Q: A histidine on a strand of the target, holo-[acyl-carrier-protein] synthase, marks the site where a 79-residue minibinder is modelled.

The target sequence is: MIHGIGIDIVDIRKIKKIITHSGDKLATRILSKSEWKIYKNKKHPVHFLAKRFAAKEAVSKAFGTGINQGVTFNQIEIFNDKLGKPMLHLFSCTALLANKLSLKKMHITLSDTNSYACAFVILER

The starting binder is: MDKIVKLLKKNGFKEAKIEYQVSKDKALYGGKIEIKGDTVRVFLLVNTKTNEVESMLIIAKERENVPKASKKLLKIFKQ

Modelled complex:
């Protein structure tokens, strides 16, 4: 049963401007500790951050309400592992919310151009 | 008992079961494992003909417990 659907589009040029102006402050608010380690070693950190921001905004929208109740983007982690498939890791307050909502299945897809990153998320119970 | 359910139980995942049979060759598996007082829940969408994991959801209160759960799952699906 579908709990929610979320989509988000991020202008990579705006992310680049934020990094130029404020350094890595946005990244520290968005990325998990594991994702931060990857970000620091990327040749193209702006694209990585934009994709993660779009993905986490889409996850947030798919949750619906409640993301602002002690839930932050660094409590959501998205990456492919050695199993070759996308993983969604939820921590802390976000994990409590996911358990309360009986979430069991996620679908996520990402797409990008030179200028935009887009993410689409479905969360199921 | 389902082969993947047996493997999950053997590797410490309690309440391991098929949550939903998607099709003949695809099912959503669920289970939980206790790690340092944290109940880590896992959900795996598996192609049961090929034993390939199509998606994985890990829900943990403490982030450091995720690698421990993931390591056990990797062991199951490398066989």
């Amino acid at each position: 049963m579908i709990h929610g659907i979320g989509i988000d589009i991020v202008d990579i040029r705006k992310i680049k401007k934020i990094i130029t102006h404020s350094g890595d402050k946005l990244a520290t608010r968005i990325l998990s500790k594991s994702e931060w380690k990857i970000y620091k070693n990327k040749k193209h950190p702006v694209h990585f951050l934009a994709k993660r921001f779009a993905a986490k905004e889409a996850v947030s929208k798919a949750f619906g309400t409640g993301i602002n109740q002690g839930v932050t983007f660094n409590q959501i982690e998205i990456f492919n592992d050695k199993l070759g498939k996308p993983m969604l890791h939820l921590f802390s307050c976000t994990a409590l919310l996911a358990n309360k909502l009986s979430l069991k299945k996620m679908h996520i897809t990402l797409s990008d151009t030179n200028s935009y990153a887009c993410a689409f998320v479905i969360l199921e119970r | 008992m389902d082969k993947i359910v047996k493997l999950l139980k053997k590797n410490g995942f309690k309440e391991a079961k098929i949550e939903y049979q998607v099709s003949k060759d695809k099912a959503l598996y669920g289970g939980k494992i206790e790690i340092k007082g944290d109940t880590v829940r896992v959900f795996l969408l598996v192609n049961t003909k090929t034993n390939e994991v199509e998606s994985m959801l890990i829900i943990a209160k403490e982030r450091e417990n995720v690698p421990k759960a993931s390591k056990k799952l990797l062991k199951i699906f490398k066989q």

How do they meet?

A: The binder's fourth strand pairs, backbone to backbone, with target L88 and L90, on either side of that histidine, H89. Its other strands face target K104 and K105, while its second helix lies against target H89 and F91. All structures and outcomes here are computed predictions, plausible but untested by experiment.

Q: Binder Y20, on the first strand, has no lasting contact with the target. What does Y20->E do?

A: The mutant ranks far better and becomes the running best. E20 forms a salt bridge with target K105, so the gain probably comes from giving that positive charge a negative partner.

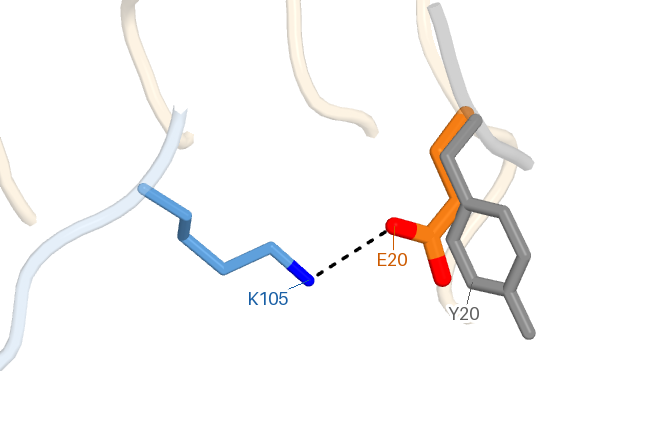
Y20->E beside target K105, with the old side chain gray, the new one orange and the target's residues blue. Dashes in these pictures mark polar contacts in a single prediction; the description keeps to bonds found in a majority of the models.

Q: Binder L57, on the fourth strand, rests against target L88, L90 and K104. How does L57->Q fare?

A: It ranks worse, so leucine stays. Q57 lies against target M87 and M106 and hydrogen-bonds to the backbone of L88 and M106, but the binder shifts, and its M56 and I58 lose their backbone bonds to target L88. The amide's need for polar partners may pull the strand pairing out of line.

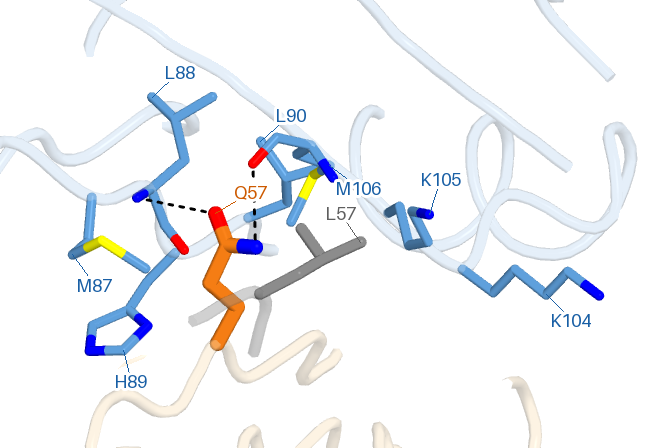
L57->Q among target M87, L88, L90, K104 and M106.

Q: On the binder's third strand, R41 only grazes target N99. What about R41->L?

A: By the model, this mutant is far less likely to bind, and it has no reliable placement on the target. Arginine's faint contact does not explain so large a loss.

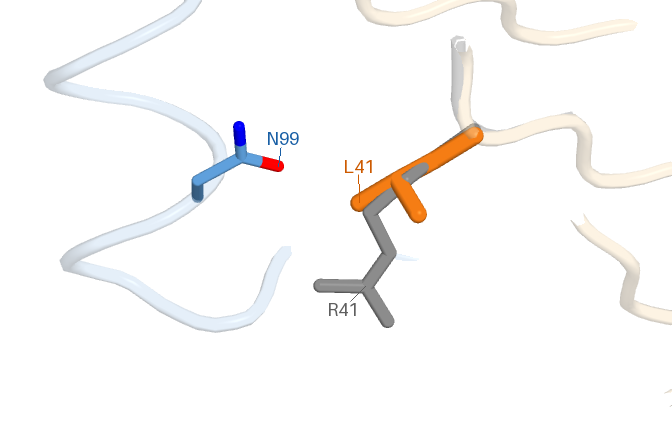
R41->L superimposed on the earlier pose, near target N99.

Q: Binder I59, on the fourth strand, meets A95 and A98 of a target helix. What follows from I59->A?

A: The replacement is predicted to destabilize the complex. Alanine still reaches target A95 but not A98, and binder L57 loses touch with target L90. A lone methyl group probably leaves this nonpolar patch underfilled.

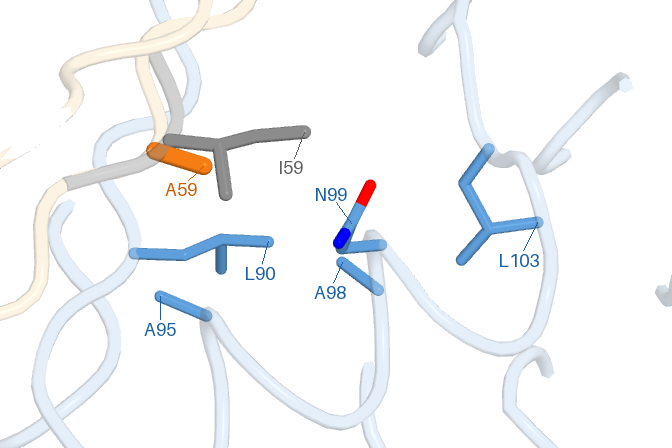
I59->A with target L90, A95 and A98.

Q: Next door, binder A60 makes backbone hydrogen bonds with target L90 and S92. And A60->I?

A: That ranks far worse, with no dependable structure for the complex. Isoleucine has the same backbone groups, so its branched bulk is the likely problem where the chains approach so closely.

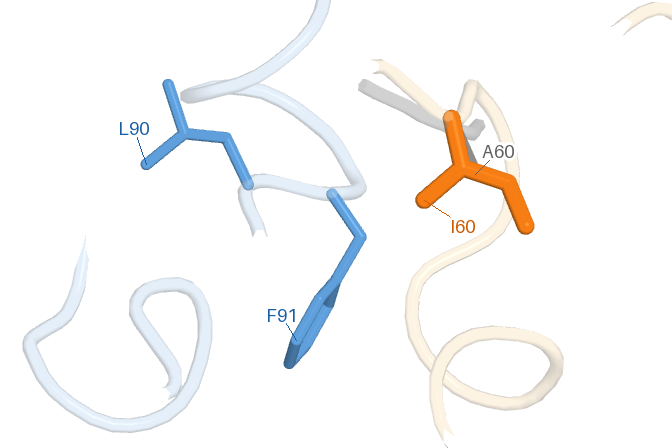
A60->I laid over the earlier pose, beside target L90 and F91.

Q: Binder I58, on the same strand, pairs with the backbone of target L88 and L90 and leans on H89. What happens with I58->E?

A: Binding becomes less likely, by the model. E58 keeps those contacts and even adds a hydrogen bond to target H89, so the contacts alone do not account for the drop. Partly shielding a charge from water may cost more than the new bond returns.

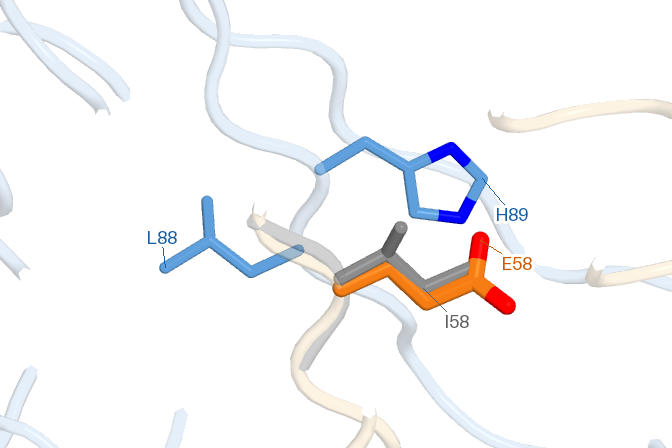
I58->E next to target L88 and H89.

Q: Earlier in that strand, binder E54 brushes target K85. What is the effect of E54->Q?

A: The ranking is essentially unchanged, and the running best keeps E54. Glutamine makes only glancing contact with target K85 and P86, suggesting that the charge here contributes little.

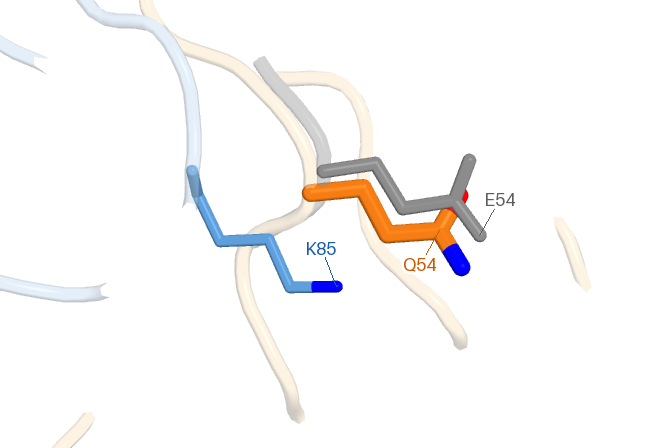
E54->Q near target K85.

Q: Binder K78, in the terminal loop, lightly touches target K82. How does K78->Y compare?

A: It comes out about level, so K78 stays. The tyrosine settles against target L83, but this contact at the edge of the site apparently adds little.

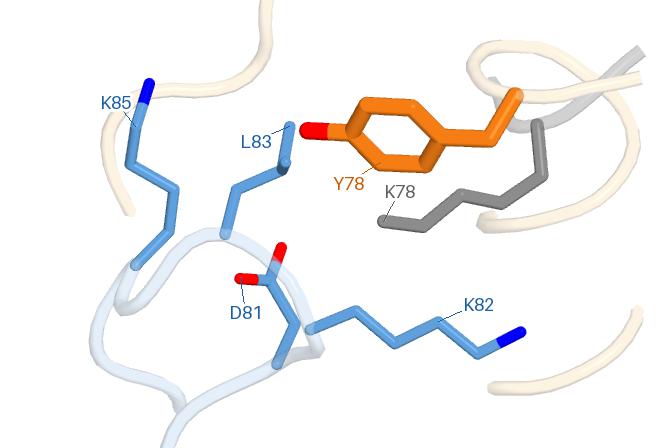
K78->Y with target D81, K82, L83 and K85.

Q: Back at binder L57, lying against target L88, L90 and K104, what does L57->Y give?

A: A mutant that ranks far worse. Its position on the target is uncertain; the rigid ring and its hydroxyl may not fit the space that leucine occupies.

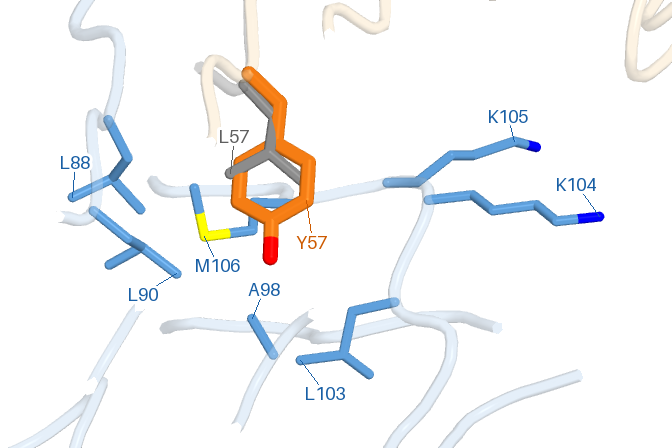
L57->Y amid target L88, L90, L103, K104 and M106.

Q: And L57->W, replacing the same leucine among the same neighbors?

A: Tryptophan is predicted to destabilize the complex greatly, and no trustworthy arrangement emerges. Taken with glutamine and tyrosine, this suggests that the position needs both moderate size and nonpolar character.

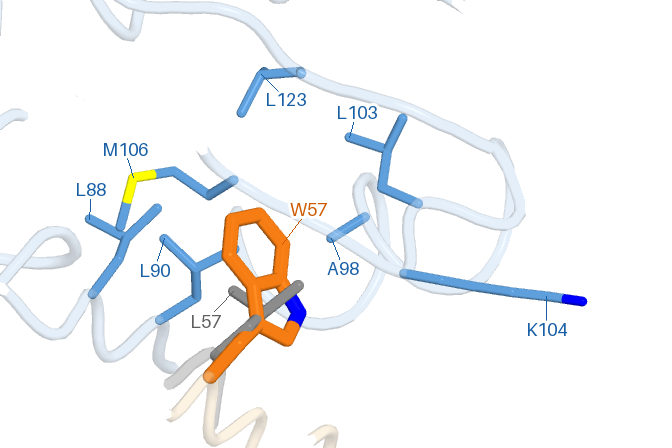
L57->W amid target L88, L90, K104, M106 and L123.

Q: Binder I58 sits against target H89, within the strand pairing. How does I58->F turn out?

A: The model makes it far less likely to bind and cannot place it with confidence. The ring could crowd the histidine, and isoleucine's branching, which favors strands, is also lost.

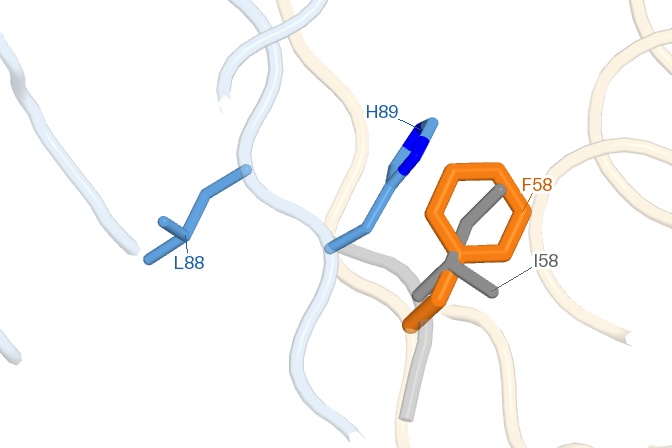
I58->F superimposed on the earlier pose, with target L88 and H89.

Q: On the third strand, binder F43 presses against target K104. What comes of F43->L?

A: The ranking is far worse, and the model settles on no clear complex. A broad aromatic face may cover lysine's long hydrocarbon stem in a way that the smaller leucine cannot.

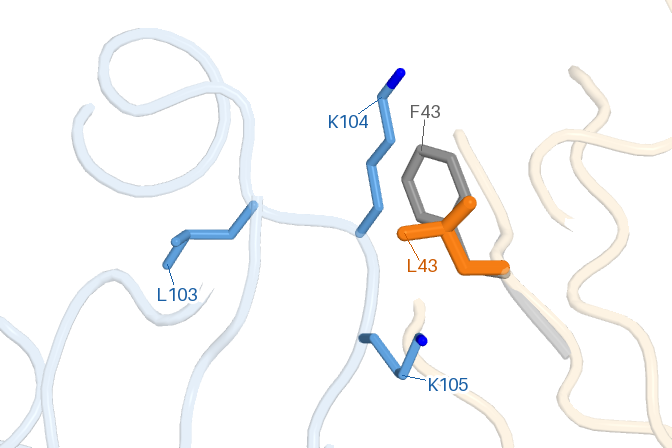
F43->L laid over the earlier pose, beside target L103, K104 and K105.

Q: Binder E20 has its salt bridge to target K105. What about E20->G?

A: A large destabilization is predicted, with no reliable bound arrangement. Glycine cannot make the salt bridge, and its flexibility may also loosen the strand. That glutamate beats both tyrosine and glycine supports a role for the charge.

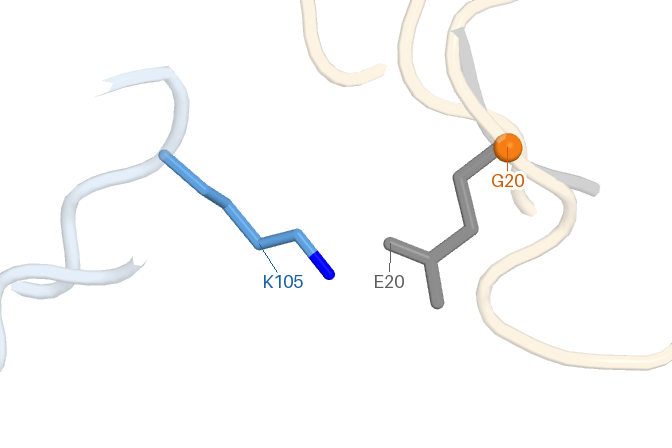
E20->G superimposed on the earlier pose, near target K105.

Q: Binder P67, in the second helix, makes no consistent contact with the target. What does P67->E do?

A: This mutant is far more likely to bind, by the model, and E67 joins E20 in the running best. The glutamate only skims target S34. Elsewhere, binder S70 gains a hydrogen bond to target H89, binder I59 reaches target L90, and binder R63 trades its salt bridge with target E77 for simple packing. Proline lacks the backbone NH used in helical hydrogen bonds, so removing it may let the helix sit better.

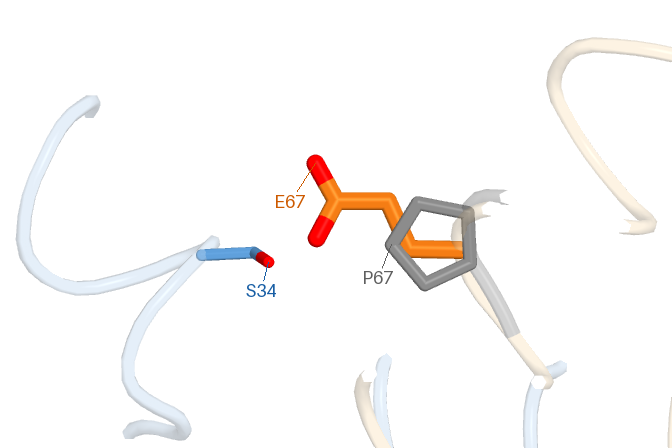
P67->E near target S34.

Q: On that background, binder F43 still lies against target K104. How does F43->Q fare?

A: It ranks far worse, so phenylalanine stays. Q43 still touches target K104, binder R41 gains a bond to the backbone of target L103, and binder L74 meets target F79. However, binder L28, M56 and I59 lose contacts with target K104, P86 and A98, respectively. As with leucine, the missing ring is the likely cause, perhaps because it also supports neighboring side chains.

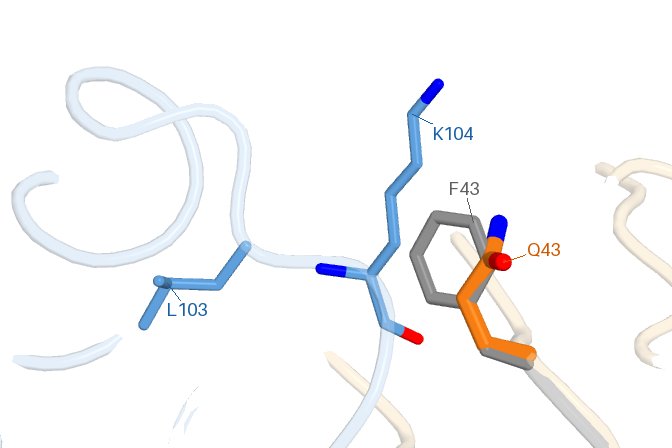
F43->Q beside target L103 and K104.

Q: Binder V66, in the second helix, rests on target H89. What happens with V66->A?

A: The replacement is predicted to stabilize the complex greatly and is carried forward. A66 still touches target H89 and now hydrogen-bonds to it through its own backbone. Binder E52 and R63 gain salt bridges with target K85 and E77, respectively, and binder S55 bonds to the backbone of target M106. Binder M56 loses its backbone bond to target P86, and binder I59 its packing with target L90 and A98. Alanine is small and favors helices, which plausibly lets this one settle closer.

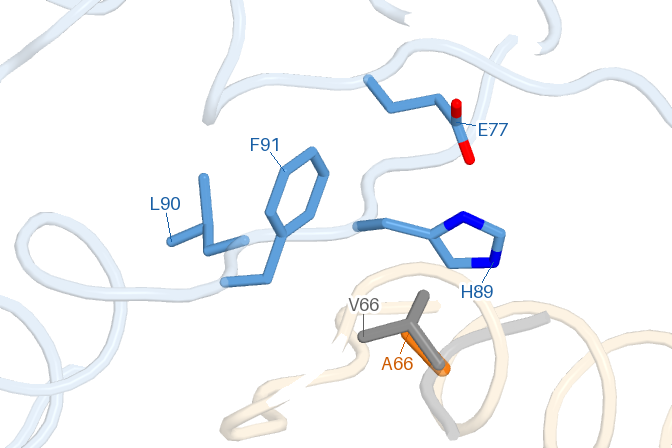
V66->A with target E77, H89, L90 and F91.

Q: Which design ranks highest overall?

A: The one carrying Y20->E + V66->A + P67->E, which ranks far better than the start and has a confidently predicted interface.

Its sequence is: MDKIVKLLKKNGFKEAKIEEQVSKDKALYGGKIEIKGDTVRVFLLVNTKTNEVESMLIIAKERENAEKASKKLLKIFKQ

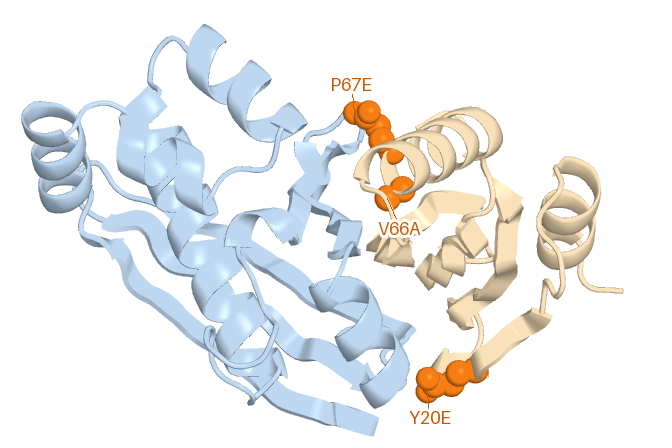
The whole complex, with the target pale blue, the binder pale orange and the side chains of Y20->E + V66->A + P67->E as orange spheres.

Q: What does this target want from a binder?

A: The predictions favor a strand, binder positions 56 to 60, paired with the backbone of target L88, L90 and S92. Its side chains do best when nonpolar and closely sized: leucine at 57, isoleucine at 58 and 59, and alanine at 60. They disfavor aromatic rings or polar groups at 57 and 58, trimming at 59 and bulk at 60, and an extra hydrogen bond is no guarantee of improvement.

Around target K104 and K105, they favor an aromatic ring at binder 43 and glutamate at 20, alongside the salt bridge from binder E19. Binder R41 is worth keeping, though the reason is unclear. In the helix over target H89, the preference is for a small residue at binder 66 and glutamate over proline at 67. Binder 54 and 78 appear more tolerant, judging from a single replacement at each.